# Designing a nanobody against a DUF5615 domain-containing protein

The target is a DUF5615 domain-containing protein from the Bacteroidota/Chlorobiota group.

Target sequence: MKIVADESVDYEIVTSLRKNDYIVLAIDELMKSADDERVLNFALQENSMLITEDKDFGELVYRLKKAHLGIVLIRLSGLDSKSKSEIVIKSFKENFEIMKNSFSVISPNLTRIKK

Starting nanobody, numbered sequentially along the chain: QVQLVESGGGPVEAGGSLRLSCAASGRTESIITYAWFRQAPGKEREFLSVLIVPLGKISIADSVKGRFTMSRDPAKITVYLQMNGLKPEDTAVYYCAAGSGGIRSEVGKLEAYGDWGQGTQVTVSS

Folding the sequences together gives this model.
């Protein structure tokens, strides 16, 4: 399964995931200024889970029960890019399989996963 | 890891055509971009074309636009460079390249590509 990162995701997270053998499709590289619906549909098309740092996007997908293959909301504001990347990589190594088809929130001290 | 193998090079008369192939193997699901480059003797590698796989988007360098086209066969995991109207100045080693990382770097730069084929020689006689 691939990962789609929307424009809100710190690029250091994208590069760190790639260094850890995850396949990341970054919207910042592929389709500038894409709206949320286009990003979500692209993730479905590419058989990918979606990662975002945009709380409003992540919660809207969850609340409206939109189709997805997994949503990961990254809530690490206030941390530097290196710290964010380390936390995301650790969470992905521990939880990748259960994050599929789930709504997940990565916080500094835990990852919450809702099926 | 990705392996790339070019083929289809060789001698051709000016005004002729060749079709180059690049067969990809290994971790091919990681490939975001395919590109063609060439290197004439004593010159730097020159960008020719790129395919952005998830978008199906192809861009061709202005220097060869109208003569060269790029295509892909996803069933065979192969990309092609069709070269028409060949000139002696097209004589070069032609390289296939693949990128699995970001394309925030300019796609015409060598740094955008982590995997390269061995190259195939194209020689255009007058």
């Amino acid at each position: 399964m691939k990962i789609v990162a929307d424009e809100s995701v710190d690029y250091e997270i994208v590069t760190s995931l790639r260094k850890n053998d995850y396949i990341v499709l970054a919207i910042d590289e592929l389709m500038k200024s894409a709206d949320d619906e286009r990003v979500l549909n692209f993730a479905l098309q590419e058989n990918s889970m979606l990662i975002t740092e945009d709380k409003d996007f992540g919660e809207l997908v969850y609340r409206l029960k939109k189709a997805h293959l997994g949503i990961v909301l990254i809530r690490l504001s206030g941390l530097d890019s290196k710290s964010k990347s380390e936390i995301v990589i650790k969470s992905f190594k521990e939880n990748f399989e259960i994050m599929k088809n789930s709504f997940s929130v990565i916080s500094p001290n835990l990852t919450r996963i809702k099926k | 890891q990705v392996q790339l193998v070019e083929s289809g090079g060789g001698p051709v008369e000016a005004g002729g055509s060749l079709r180059l192939s690049c067969a990809a193997s290994g971790r091919t699901e990681s490939i975001i971009t395919y590109a063609w480059f060439r290197q004439a003797p004593g010159k730097e590698r020159e960008f020719l074309s790129v395919l952005i796989v998830p978008l199906g988007k192809i861009s061709i360098a202005d220097s060869v636009k109208g003569r060269f086209t790029m295509s892909r066969d996803p069933a065979k995991i192969t990309v092609y460079l069709q070269m028409n109207g060949l000139k002696p100045e097209d004589t070069a080693v032609y390289y296939c390249a693949a990128g699995s990382g970001g394309i925030r770097s300019e796609v015409g730069k060598l740094e955008a590509y982590g995997d390269w084929g061995q190259g195939t020689q194209v020689t255009v006689s007058s």

All structures and binding effects here are computed estimates that still need experimental confirmation.

1. Q: Does changing binder glycine 101 to serine, in CDR3, weaken binding relative to the starting design? A: Yes, predicted binding is weaker. Either residue only grazes target Arg18 and Glu29, but binder Arg104 loses its packing against target Tyr11 and its salt bridge to target Asp28, perhaps because the loop shifts. The starting design remains the current lead.

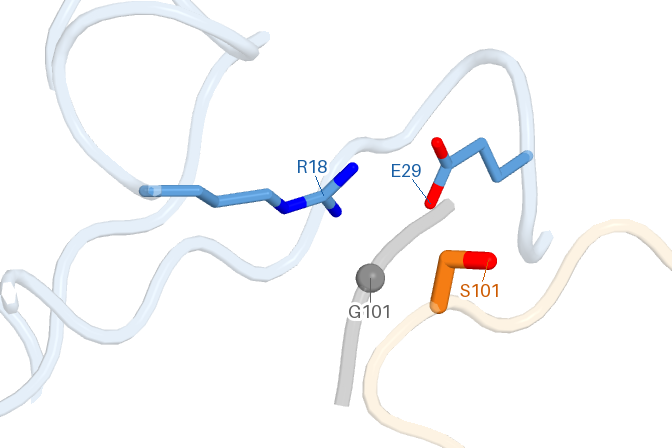
Glycine 101 to serine near target Arg18 and Glu29, with the old side chain gray, the new one orange and target residues blue. These views use one predicted model apiece and draw its polar contacts as dashes; the description keeps to bonds found in a majority of the models.

2. Q: Does serine 105 to aspartate, in CDR3, hurt or help binding? A: It is predicted to help. Neither residue keeps a steady contact with the target, so contacts do not explain the gain. This design becomes the current lead.

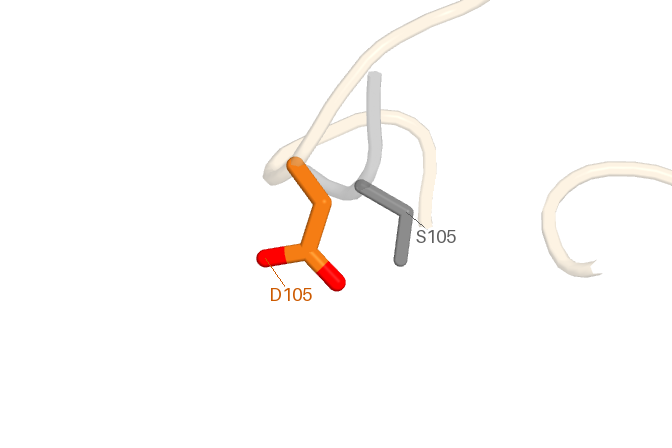
Serine 105 to aspartate, with no target residue close enough to draw.

3. Q: Would you expect serine 30 to isoleucine (CDR1), leucine 55 to tyrosine (CDR2) and serine 100 to glutamate (CDR3) to loosen the binder's hold? A: Yes, the modelled hold is far looser, and no reliable complex emerges. In the current lead, which stays, Ser30 rests against target Ile23 and Leu55 against target Leu30, while Ser100 skims target Arg18 and Val24. Larger side chains may crowd these sites, but no single substitution can be blamed.

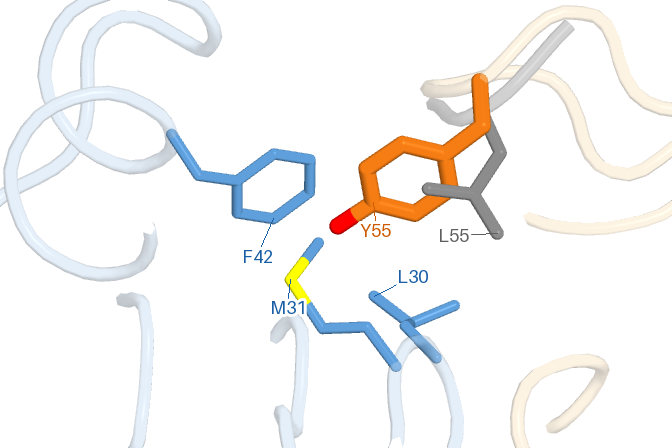
Leucine 55 to tyrosine, laid onto the earlier pose beside target Leu30, Met31 and Phe42.

4. Q: What happens when the binder carries glutamate 29 to glutamine (CDR1), leucine 55 to proline and glycine 101 to arginine? A: Predicted binding deteriorates sharply, and the design is dropped. Binder Glu29 and Leu55 previously lie against target Ile23 and Leu30, respectively; the new contacts are uncertain. Proline restricts the backbone and arginine adds bulk, so either could distort a loop.

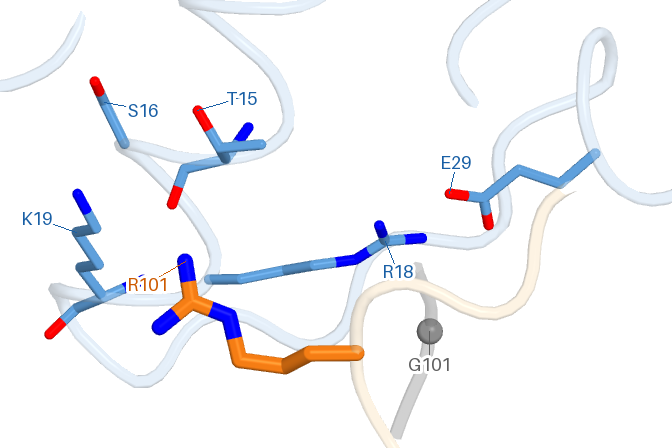
Glycine 101 to arginine, overlaid on the earlier pose near target Arg18, Lys19 and Glu29.

5. Q: Does the design with serine 100 to arginine and glycine 102 to alanine, both in CDR3, bind less well than the current lead? A: No, it is predicted to bind better. Where Ser100 hardly reaches the target, Arg100 forms a salt bridge with target Asp21 and hydrogen bonds with target Arg18, involving the backbone of each. Ala102 preserves glycine's backbone hydrogen bond to target Glu29, and binder Ile103 replaces Arg104 against target Tyr11. The new charge pair is a plausible cause, though neither substitution is tested alone. Both carry forward.

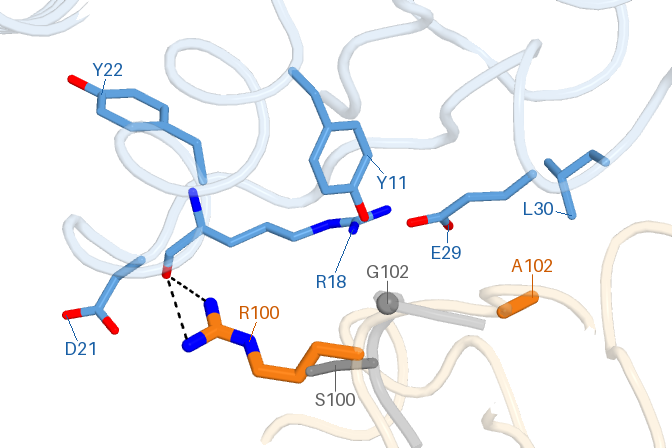
Serine 100 to arginine and glycine 102 to alanine, with target Tyr11, Arg18, Asp21 and Glu29.

6. Q: Do isoleucine 52 to arginine (CDR2), leucine 55 to phenylalanine and alanine 102 to phenylalanine hurt or help? A: They hurt predicted binding badly, leaving the binder's placement uncertain. In the current lead, Ile52 brushes target Leu30, Leu55 packs against it, and Ala102 bonds to target Glu29. A charge beside that hydrophobic patch, or rings in tight spaces, may fit poorly. None is kept.

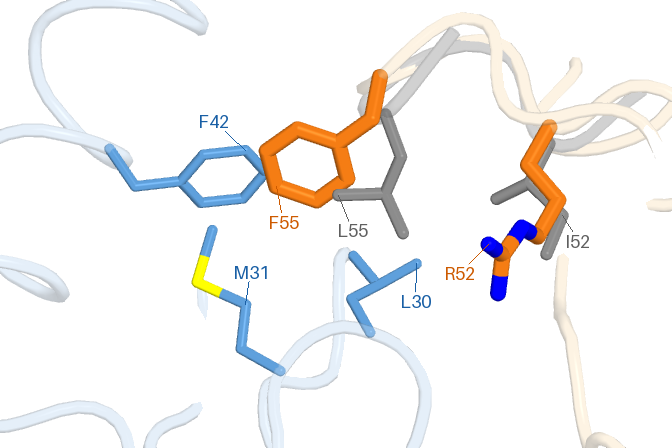
Leucine 55 to phenylalanine and isoleucine 52 to arginine, laid onto the earlier pose by target Leu30, Met31 and Phe42.

7. Q: Would you expect leucine 55 to threonine with glycine 101 to leucine to loosen the hold? A: Yes, the computed hold loosens greatly, with no dependable bound structure. Small, polar threonine may cover target Leu30 poorly, while leucine may not fit where glycine skirts target Arg18 and Glu29. The current lead stands.

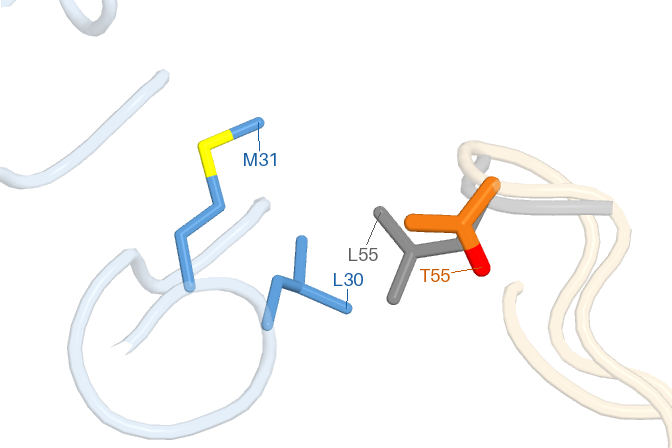
Leucine 55 to threonine, overlaid on the earlier pose beside target Leu30 and Met31.

8. Q: What happens with isoleucine 32 to threonine (CDR1), proline 54 to serine (CDR2) and isoleucine 103 to arginine (CDR3)? A: Binding is expected to deteriorate severely, and the design is discarded. Beforehand, Ile32 meets target Leu25, Pro54 meets target Phe42, and Ile103 meets target Tyr11 and Glu29. The new contacts cannot be assigned, but polar replacements probably sacrifice hydrophobic packing.

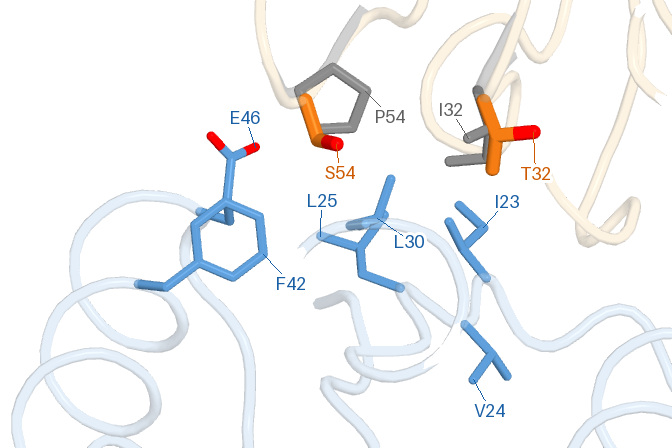
Proline 54 to serine and isoleucine 32 to threonine, laid onto the earlier pose near target Leu25, Leu30 and Phe42.

9. Q: Does the design with serine 30 to alanine, isoleucine 103 to valine and valine 107 to leucine (CDR3) bind less well than the current lead? A: No, its predicted binding is better. Ala30 keeps serine's contact with target Ile23. Val103 still lies against target Glu29 but no longer against Tyr11, and binder position 107 has no lasting contact before or after. The contacts offer no clear explanation. All three substitutions carry forward.

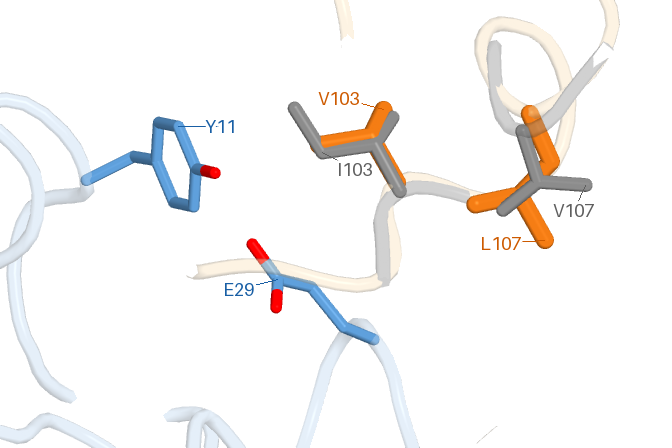
Isoleucine 103 to valine and valine 107 to leucine, with target Tyr11 and Glu29.

10. Q: Do glycine 56 to asparagine (CDR2) and leucine 110 to proline (CDR3) hurt or help? A: Neither, as predicted binding is about the same. Both positions lack steady target contact before and after, which may explain the tolerance. The current lead is unchanged.

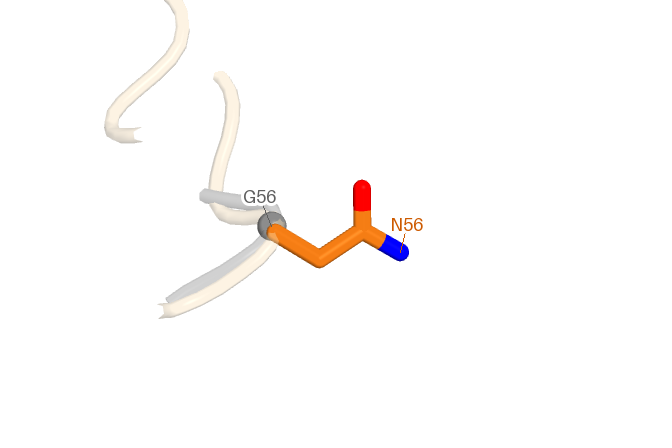
Glycine 56 to asparagine, with no target residue near enough to show.

11. Q: Would you expect binder glutamate 29 to phenylalanine to loosen the hold? A: Yes, the predicted hold is much looser. Phenylalanine, like glutamate, sits against target Ile23, but binder Arg27 loses its own contact with that residue. The ring may displace its neighbour, so a more hydrophobic side chain need not suit a hydrophobic partner. Glutamate stays.

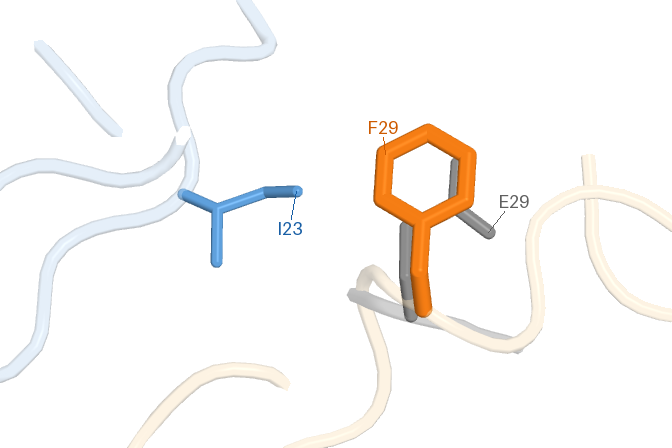
Binder glutamate 29 to phenylalanine beside target Ile23.

12. Q: What happens when the current lead carries glycine 101 to serine? A: Predicted binding stays roughly level, and glycine is retained. Both residues only brush target Arg18 and Glu29, although binder Arg100 loses its hydrogen bond to the backbone of target Arg18. The substitution may cost less than in design 1 because the Arg104 contacts it disrupts there are already absent.

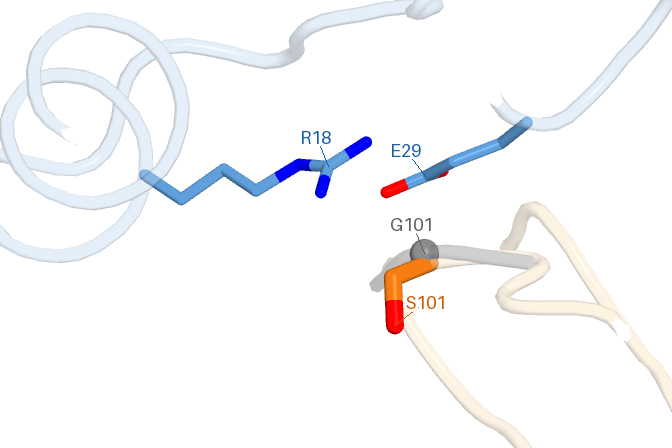
Glycine 101 to serine beside target Arg18 and Glu29.

13. Q: Does the design with binder glutamate 29 to histidine, leucine 55 to tyrosine and glycine 101 to arginine bind less well than the current lead? A: Yes, far less well by prediction, and no trustworthy arrangement is found. As in design 4, the residues against target Ile23 and Leu30 change while position 101 grows, so the causes cannot be separated. Nothing carries forward.

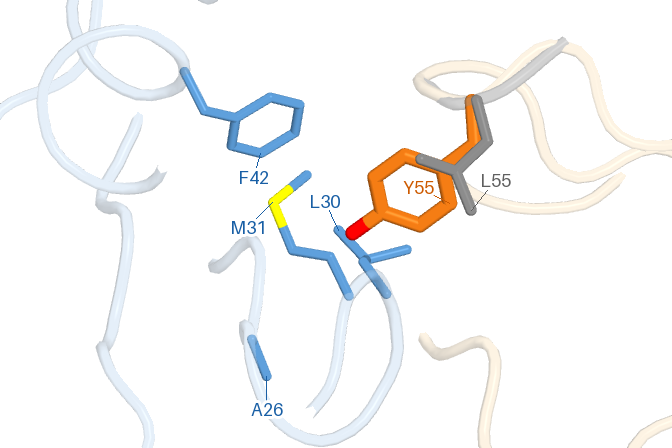
Leucine 55 to tyrosine, overlaid on the earlier pose near target Ala26, Leu30, Met31 and Phe42.

14. Q: Do isoleucine 32 to valine, arginine 100 to tyrosine and glycine 101 to arginine hurt or help? A: They hurt modelled binding greatly. Arg101 gains a salt bridge to target Glu29, a hydrogen bond to target Tyr11 and packing against target Arg18, while binder Pro54 reaches target Glu46. However, Tyr100 loses arginine's bonds to target Arg18 and Asp21, Val32 scarcely reaches target Leu25, and binder Ala102 loses its backbone bond to target Glu29. The gains apparently cannot repay the losses, and the current lead stays.

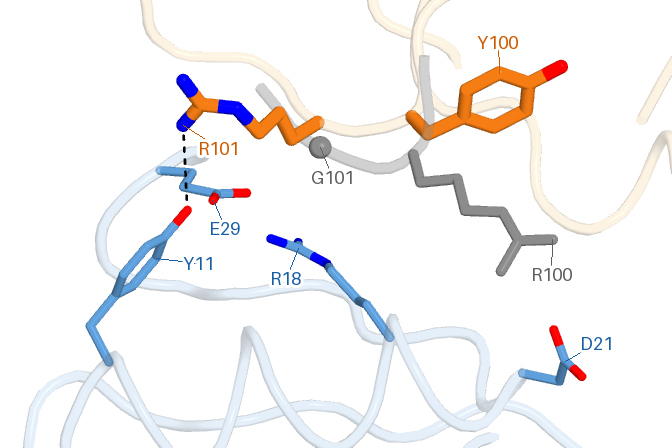
Glycine 101 to arginine and arginine 100 to tyrosine, with target Tyr11, Arg18, Asp21 and Glu29.

15. Q: Would you expect alanine 30 to tyrosine and alanine 102 to histidine to loosen the hold? A: Yes, the predicted hold weakens drastically, and the binder cannot be placed reliably. Rings may be too bulky where Ala30 meets target Ile23 and the Ala102 backbone bonds to target Glu29. Both alanines stay.

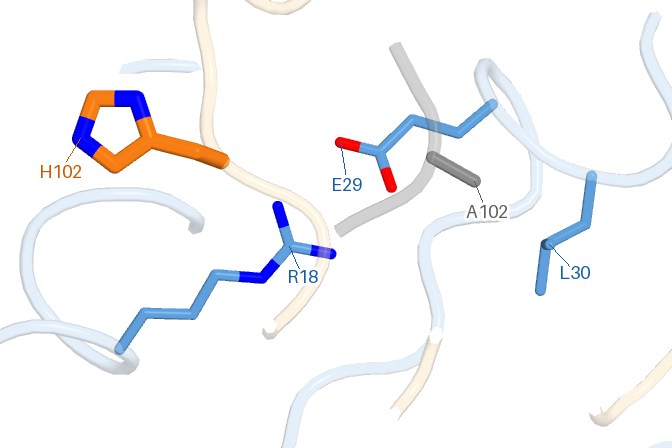
Alanine 102 to histidine, laid onto the earlier pose near target Arg18, Glu29 and Leu30.

The best overall is design 9, with a confidently modelled interface and far better predicted binding than the start. It carries serine 30 to alanine, serine 100 to arginine, glycine 102 to alanine, isoleucine 103 to valine, serine 105 to aspartate and valine 107 to leucine.

Final sequence: QVQLVESGGGPVEAGGSLRLSCAASGRTEAIITYAWFRQAPGKEREFLSVLIVPLGKISIADSVKGRFTMSRDPAKITVYLQMNGLKPEDTAVYYCAAGRGAVRDELGKLEAYGDWGQGTQVTVSS

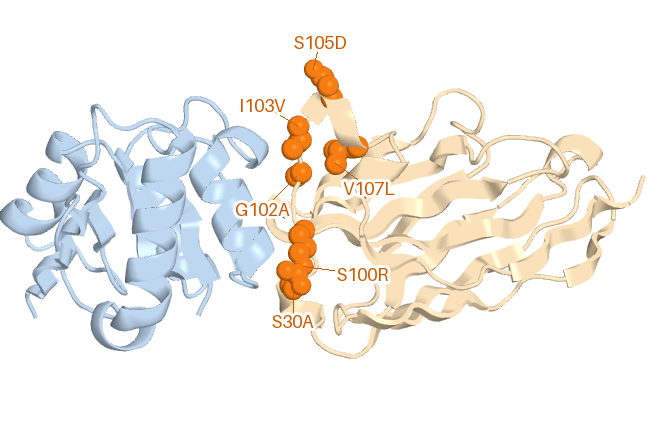
The final complex, with the target pale blue, the binder pale orange and side chains that differ from the start as orange spheres.

Against this target, the predictions favor nonpolar, nonaromatic packing: binder Ala30 on target Ile23, Ile32 on target Leu25, Pro54 on target Phe42 and Leu55 on target Leu30. Binder Arg27 and Glu29 also cover target Ile23, and Arg27 hydrogen bonds to the backbone of target Asp21. In CDR3, they favor arginine at 100 for target Arg18 and Asp21, small residues at 101 and 102 that preserve the backbone bond to target Glu29, and valine at 103 against that same glutamate. Aspartate at 105 is favored without a steady contact.

The predictions argue against phenylalanine at binder position 29. Less certainly, since these substitutions come only in combinations, they argue against replacing Leu55, adding bulk at 30, 101 or 102, and making the nonpolar contact residues polar.